Interviewer: The target is the putative HTH-type transcriptional regulator YusO from Clostridia, possibly one domain of it: MECFEKNTLYGLFMKVIRLHYLKLYEYLEGLNIYPGQPPILFSLYKEDGQSQKDLAKRLNLKPATLTVMLGRIEKAGYIIRKQDDRDQRVQRVYLTDKGRKTCEILKEVISRIEGECFKDFSEHEKEILEDLLLKMSRNLENN

The starting minibinder is: MEIHEKLGLSKIQYDLLQDAGQVVLNDGLPASEAMQVFEIAAKDATDPEEKSFAETLAKIFAEKAKKPHDPEKPEELFEEVAEEAIAAAN

The predicted pose of the binder on its target:
Amino acid sequence: MECFEKNTLYGLFMKVIRLHYLKLYEYLEGLNIYPGQPPILFSLYKEDGQSQKDLAKRLNLKPATLTVMLGRIEKAGYIIRKQDDRDQRVQRVYLTDKGRKTCEILKEVISRIEGECFKDFSEHEKEILEDLLLKMSRNLENN
Amino acid sequence: MEIHEKLGLSKIQYDLLQDAGQVVLNDGLPASEAMQVFEIAAKDATDPEEKSFAETLAKIFAEKAKKPHDPEKPEELFEEVAEEAIAAAN
């Protein structure tokens, strides 16, 4: 894929995605969390006690992938897993106190990255970009 | 000609290789954890071709886990895995 990081519009878009990944990784290294894992923690922060099955569906993750990610997050002390009180076939996932505190840190990290991303943007430039990103999003969803 | 056919892969093999890309590039798992994903996938697979290629991916990731990879350059890990997986399929 030699169009990436070239002076094409698509190449610049992919470069921004890569740079965002690297910046996020840089901030998360000390938390023993990979860039793809914060959505798991945020989903639980928003709604604790979700079933493992529902979590995988909401996050569009393969069951095997979620199983491995939860194992690491649990060993790090951010979550625990319990069988549901009313249906022992259901595994439910809960944030620990450490996990909840880590979500607060993650919010600060994301806010910092957002600030870096849009440094020196005017309000008008942000409005244009929003409209263009929404158009791109609709094109990708419809196909 | 379909992309998977140009690579010498069946559709099932290509889908699994794309899963490896997702795990490494999007989800950010290191080789040791990607290995576990494909071990689970192989255990759960009912299709023999799916099982065999998931086992192949798990073995490749196991070997990659024995040496350091730059965590800021996950594409390098995936490129190595993809090259070996495509070679193994052909």

Designer: Every structure and outcome here is a computed prediction, and no binding has been measured.

Interviewer: What does K73W do in the binder?

Designer: It leaves the ranking essentially unchanged. The loop lysine only grazes target R18, while tryptophan rests against both R18 and M1. Binder L29 loses target V68, however, and the added surface brings no net gain. We keep the starting design as the baseline.

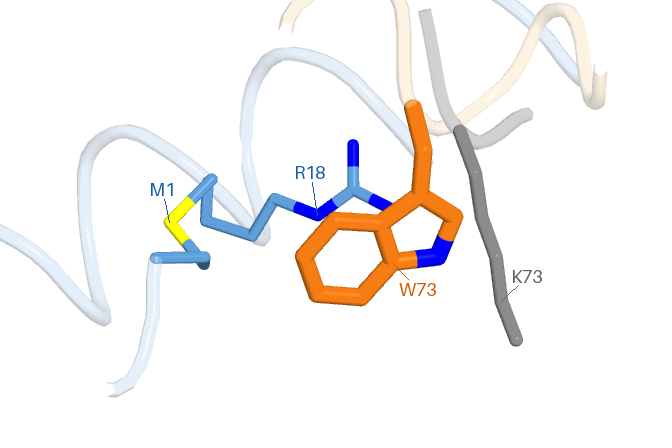
K73W beside target M1 and R18, with the old side chain gray, the new one orange and target residues blue. The close-ups each come from a single predicted structure, whose polar contacts are dashed; the text goes by what most predictions agree on, which may be fewer bonds.

Interviewer: And D27F, in helix 2?

Designer: That ranks higher and becomes the baseline. Aspartate packs only against target M69, whereas phenylalanine also reaches G36, L61 and T65. This largely nonpolar patch probably suits a ring better than a charge that prefers water. The gain comes even though binder L29 lets go of target V68.

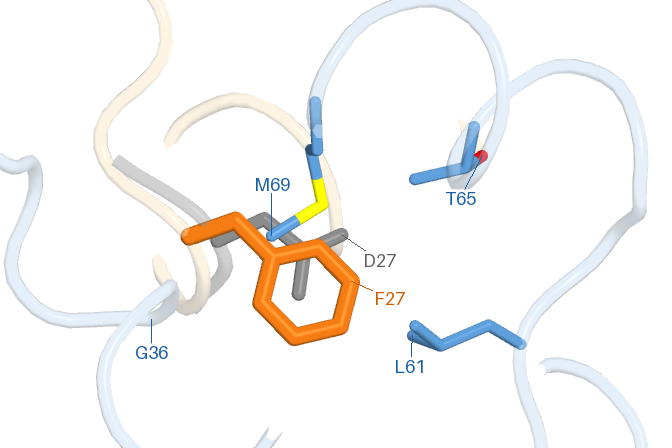
D27F with target G36, L61, T65 and M69.

Interviewer: What about D19Y together with G28M?

Designer: The pair is computed to be unfavorable. Tyrosine gives up the salt bridge to target K62, packing against it instead and hydrogen bonding to T65. Methionine presses on target Y21 and P35, which the loop glycine hardly meets. Binder F27, V37 and P74 each lose a contact, so the added bulk may displace its neighbors.

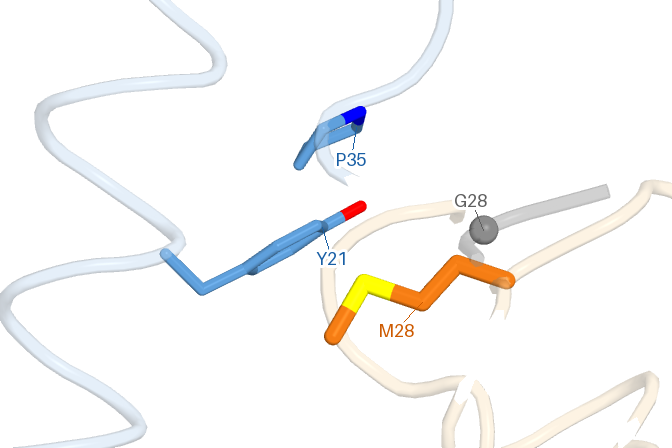
G28M with target Y21 and P35.

Interviewer: How do F27G, Q36K and I40L fare?

Designer: They rank lower. Glycine makes a backbone hydrogen bond with target G36 but forfeits all the ring's packing. In helix 3, lysine settles against target V68 and leucine keeps isoleucine's partners, while binder E33 loses target V68 and R72. The missing ring is a plausible cause, though three simultaneous substitutions can't be separated.

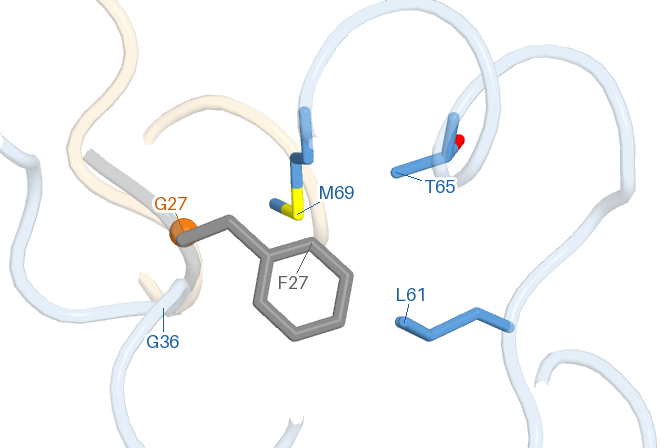
F27G with target G36, L61, T65 and M69.

Interviewer: Suppose we combine E33D, A41G and P71E.

Designer: That variant falls below the baseline. The shorter acid at 33 keeps the salt bridge with target R72 but no longer reaches Y34. Glutamate at loop position 71 loses proline's contact with target Y25, and binder I40 and E72 shed contacts too. Glycine at 41 remains marginal to the interface, though it may loosen helix 3.

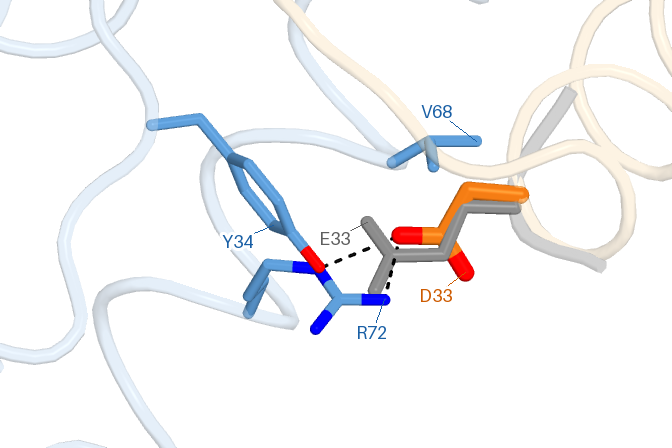
E33D with target Y34, V68 and R72.

Interviewer: What happens with Q22E and P30V?

Designer: The computed effect is unfavorable. Position 22, in helix 2, loses its faint contact with target N60. The loop proline lies against target Y34, whereas valine only brushes R72. Binder L29, V37 and P71 also lose packing, so proline's rigidity may help position this side of the binder.

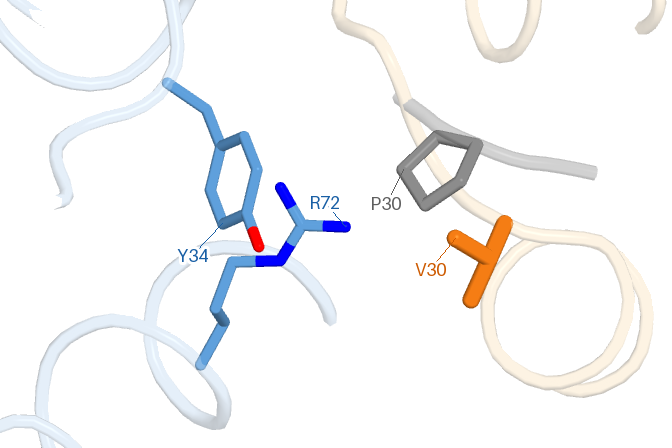
P30V with target Y34 and R72.

Interviewer: And F27P with V37T?

Designer: This ranks far lower, and the model can't place the binder reliably, so there are no new contacts to read. Proline removes the ring and may distort helix 2. Threonine puts a hydroxyl where valine packs against target A64, T65 and V68. Either could be responsible.

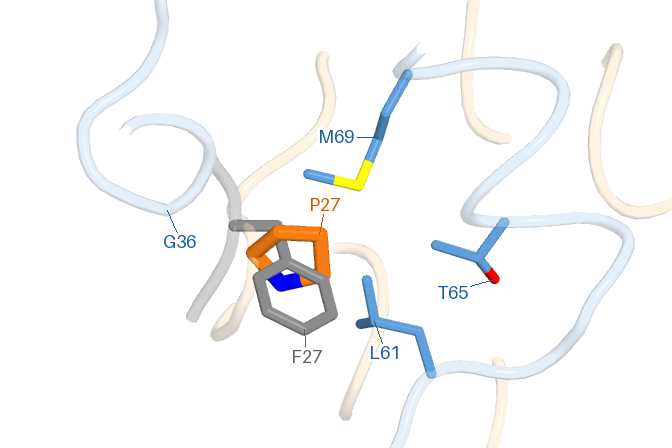
F27P with target G36, L61, T65 and M69.

Interviewer: How about L29Q plus E75D?

Designer: Together they rank lower. Glutamine in the loop keeps target M69 but loses leucine's contact with Y34. Aspartate in helix 5 preserves the salt bridge to target R18. That suggests the polar side chain at 29 is the problem, although this variant doesn't isolate it.

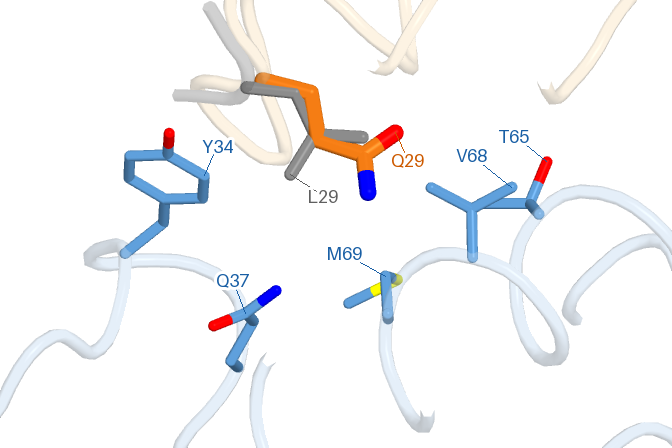
L29Q with target Y34, Q37, T65, V68 and M69.

Interviewer: What does L29V do alone?

Designer: It comes out about level, and the baseline keeps leucine. Valine still contacts target Y34 and M69, although binder F27 loses target T65 and binder E33 loses target V68. A smaller nonpolar side chain seems adequate here.

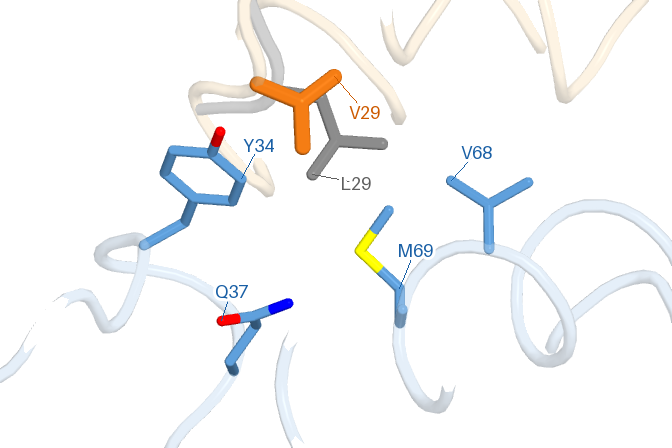
L29V with target Y34, Q37, V68 and M69.

Interviewer: And D19Y, L29E and E75L together?

Designer: They are computed to be strongly unfavorable, with no trustworthy arrangement of the complex. The substitutions remove the acids paired with target K62 and R18 and put a charge where leucine meets Y34 and M69. Those are plausible costs, but I can't apportion them.

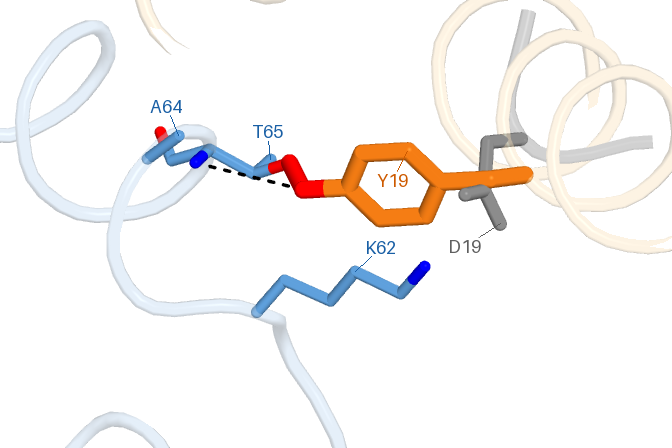
D19Y with target K62, A64 and T65.

Interviewer: What comes of D19E, A41M and P74S?

Designer: This variant ranks higher, and all three carry forward. The longer acid at 19 trades the salt bridge for packing along target K62 and a hydrogen bond to T65. Methionine reaches target K62 and A64, where alanine scarcely touches A64. Serine, in helix 5, gives up proline's contact with target Y21. Nearby, binder H69 takes over target Y25 from binder E72, and binder E75 loses its salt bridge. Extra reach around K62 may explain the gain, but the credit is shared.

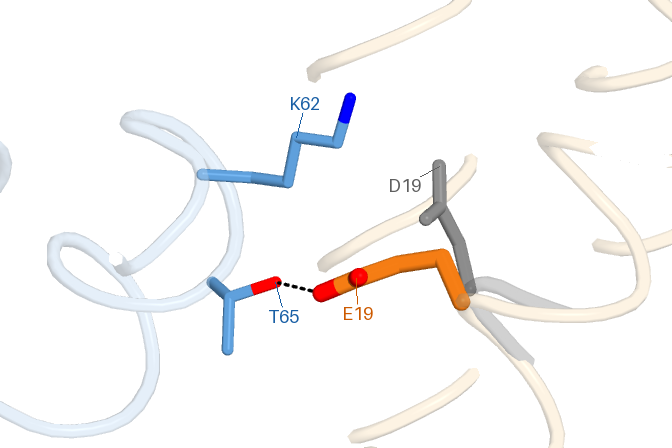
D19E with target K62 and T65.

Interviewer: What about E33Q by itself?

Designer: The ranking drops. Glutamine has nearly the same shape and still packs on target V68, but it can't form the salt bridge with R72. With no other contact changing, the negative charge looks like the important feature.

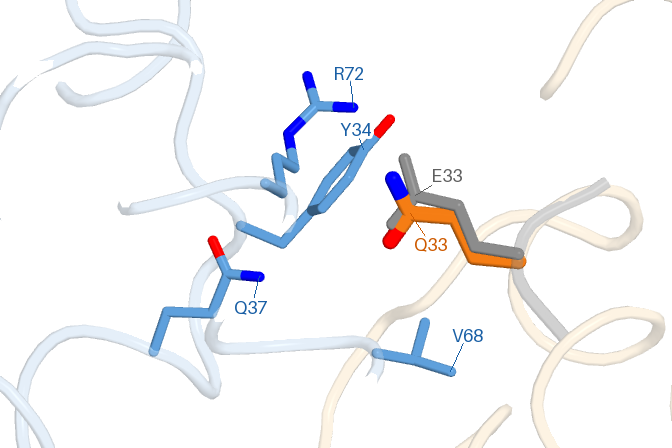
E33Q with target Y34, Q37, V68 and R72.

Interviewer: And E83D, in helix 5?

Designer: It makes no appreciable difference. Neither acid has a lasting contact with the target, and the charge is conserved. The baseline stays as it is.

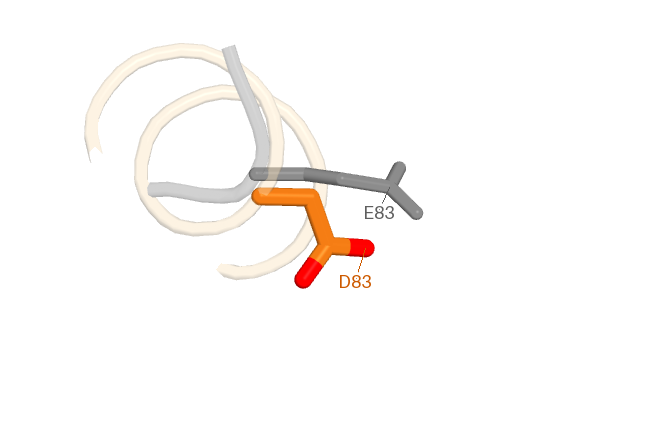
E83D, with no target residue near enough to be drawn.

Interviewer: How does E19A fare?

Designer: It is computed to be unfavorable. Alanine still touches target K62 but can't hydrogen bond to T65, and binder Q36 slips off target V68. Glutamate's length and charged tip seem to supply something that a methyl group can't.

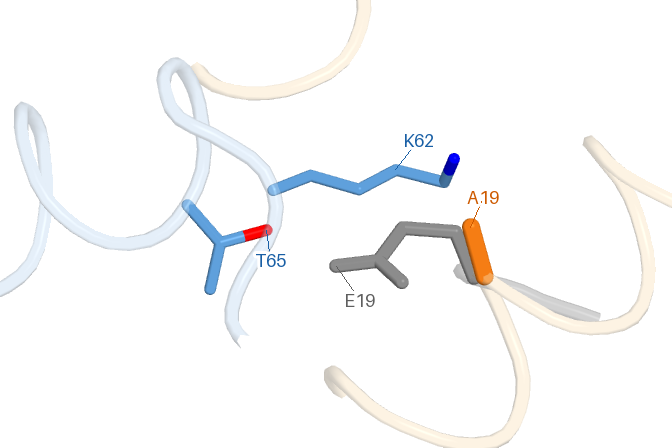
E19A with target K62 and T65.

Interviewer: What if we make E33Y?

Designer: That ranks lower. Tyrosine packs against target Y34, V68 and R72 and hydrogen bonds to R72, so it touches more than glutamate does. But it lacks the salt bridge, as glutamine does, and the extra surface apparently can't replace the charge pairing.

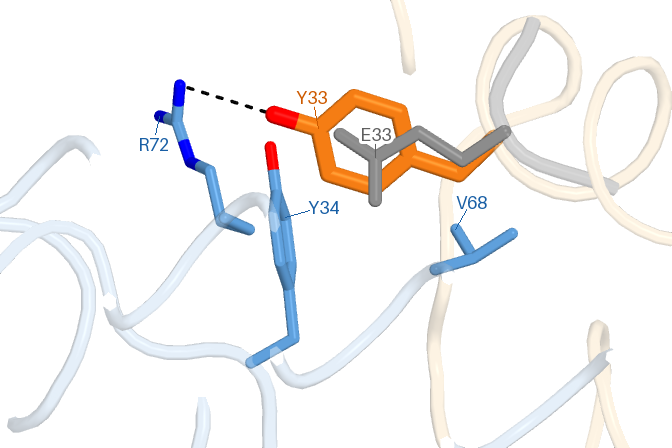
E33Y with target Y34, V68 and R72.

Interviewer: And F27Y with E75Y?

Designer: The pair is computed to be favorable and forms the new baseline. Tyrosine at 27 keeps the backbone hydrogen bond to target G36 and the packing on L61, T65 and M69, though it stops packing on G36. At 75, a glutamate that by now only skims target R18 becomes a ring lying against R18 and M1. Aromatic faces suit arginine and methionine, so this may be the source of the gain, but neither substitution appears alone.

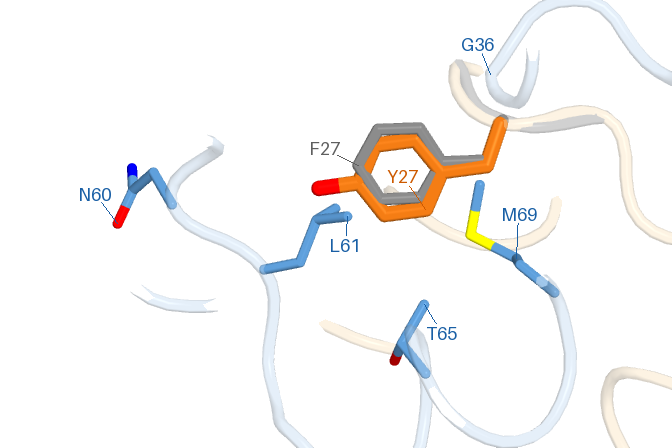
F27Y with target G36, N60, L61, T65 and M69.

Interviewer: What do E19R and G28W do?

Designer: They rank much lower. Arginine loses the hydrogen bond to target T65 and brings a positive charge close to K62. Tryptophan packs on target Y21, P35 and G36, while binder Y27 loses its bond to G36 and its contact with M69, and binder V37 loses target T65. Repulsion and crowding could both contribute.

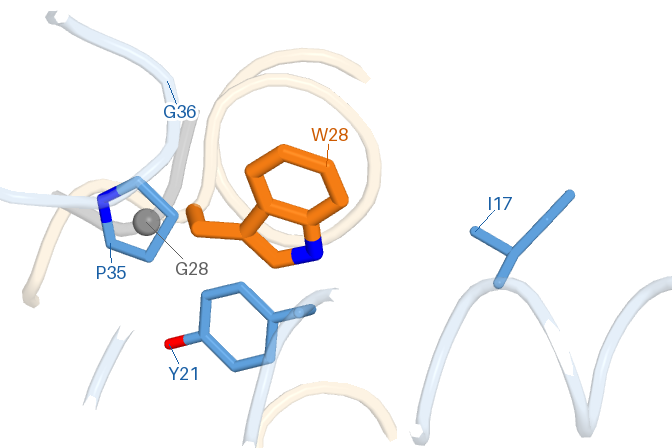
G28W with target I17, Y21, P35 and G36.

Interviewer: How about E19D with Q36N?

Designer: Shortening both side chains is computed to be unfavorable. Aspartate regains the salt bridge to target K62 but loses the hydrogen bond to T65. Asparagine hardly reaches target V68, and binder Y27 loses target M69. Reach may matter at both positions, since restoring the salt bridge doesn't compensate.

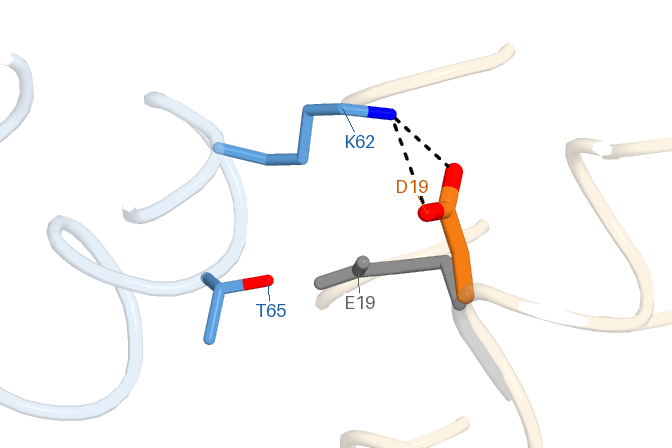
E19D with target K62 and T65.

Interviewer: And V23A with E72L?

Designer: That variant ranks far below the baseline. Alanine in helix 2 loses a slight contact with target T65. Leucine in the loop keeps glutamate's backbone hydrogen bond to target R18 and its packing on L22. These local changes don't explain such a drop. Binder E19 and Y27 lose their hydrogen bonds, however, and binder L29 loses target M69, so valine may support that region indirectly.

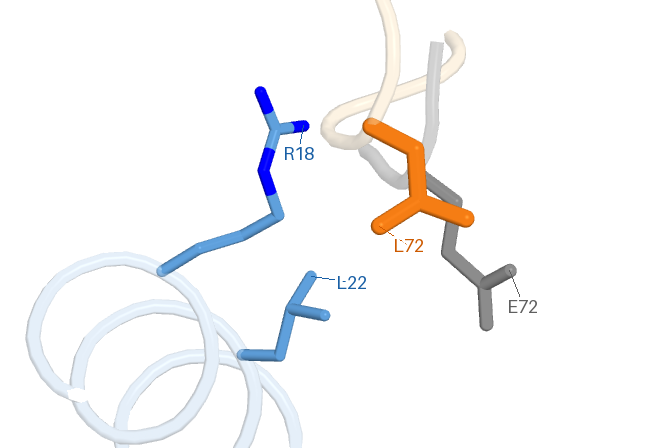
E72L with target R18 and L22.

Interviewer: Which design is best overall?

Designer: The one carrying D19E, D27Y, A41M, P74S and E75Y relative to the start. It ranks far higher than the starting design, and its interface is predicted with confidence: MEIHEKLGLSKIQYDLLQEAGQVVLNYGLPASEAMQVFEIMAKDATDPEEKSFAETLAKIFAEKAKKPHDPEKSYELFEEVAEEAIAAAN

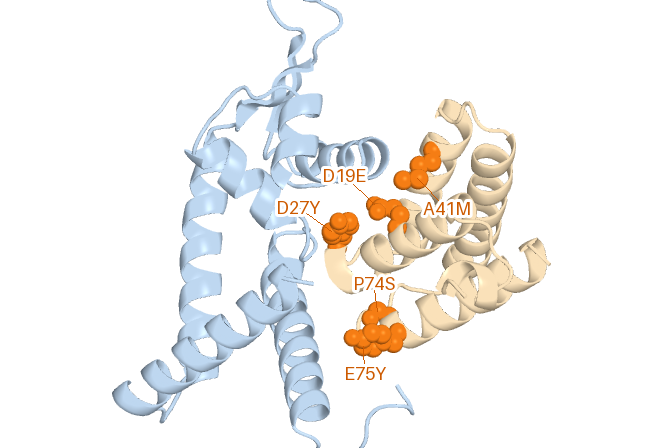
The final complex, with the target pale blue, the binder pale orange and side chains that differ from the start as orange spheres.

Interviewer: So what does this target want from a binder?

Designer: The predictions favor an aromatic ring at binder position 27, against target L61, T65 and M69. Around it they favor nonpolar packing: leucine or valine at 29 on target M69, proline at 30 on target Y34, and binder V37, I40 and M41 along the target surface from K62 to V68, which binder Q36 also touches. Glutamate is preferred at 33, pairing with target R72, and at 19, lying along target K62 and reaching T65.

On the other patch, binder H69 and P71 meet target Y25, binder E72 contacts target R18 and L22, binder S74 hydrogen bonds to target R18, and a tyrosine at 75 covers target M1 and R18.

The clearest things to avoid are removing the charge at 33 and trimming 19 to alanine. Less certainly, because the substitutions come in groups, the predictions disfavor a positive charge at 19, bulk at 28, polar residues at 29 or 37, shrinking 23, and losing the ring at 27 or the proline at 30. Added contact alone is no guide, and seems to help most when it preserves the interactions around it.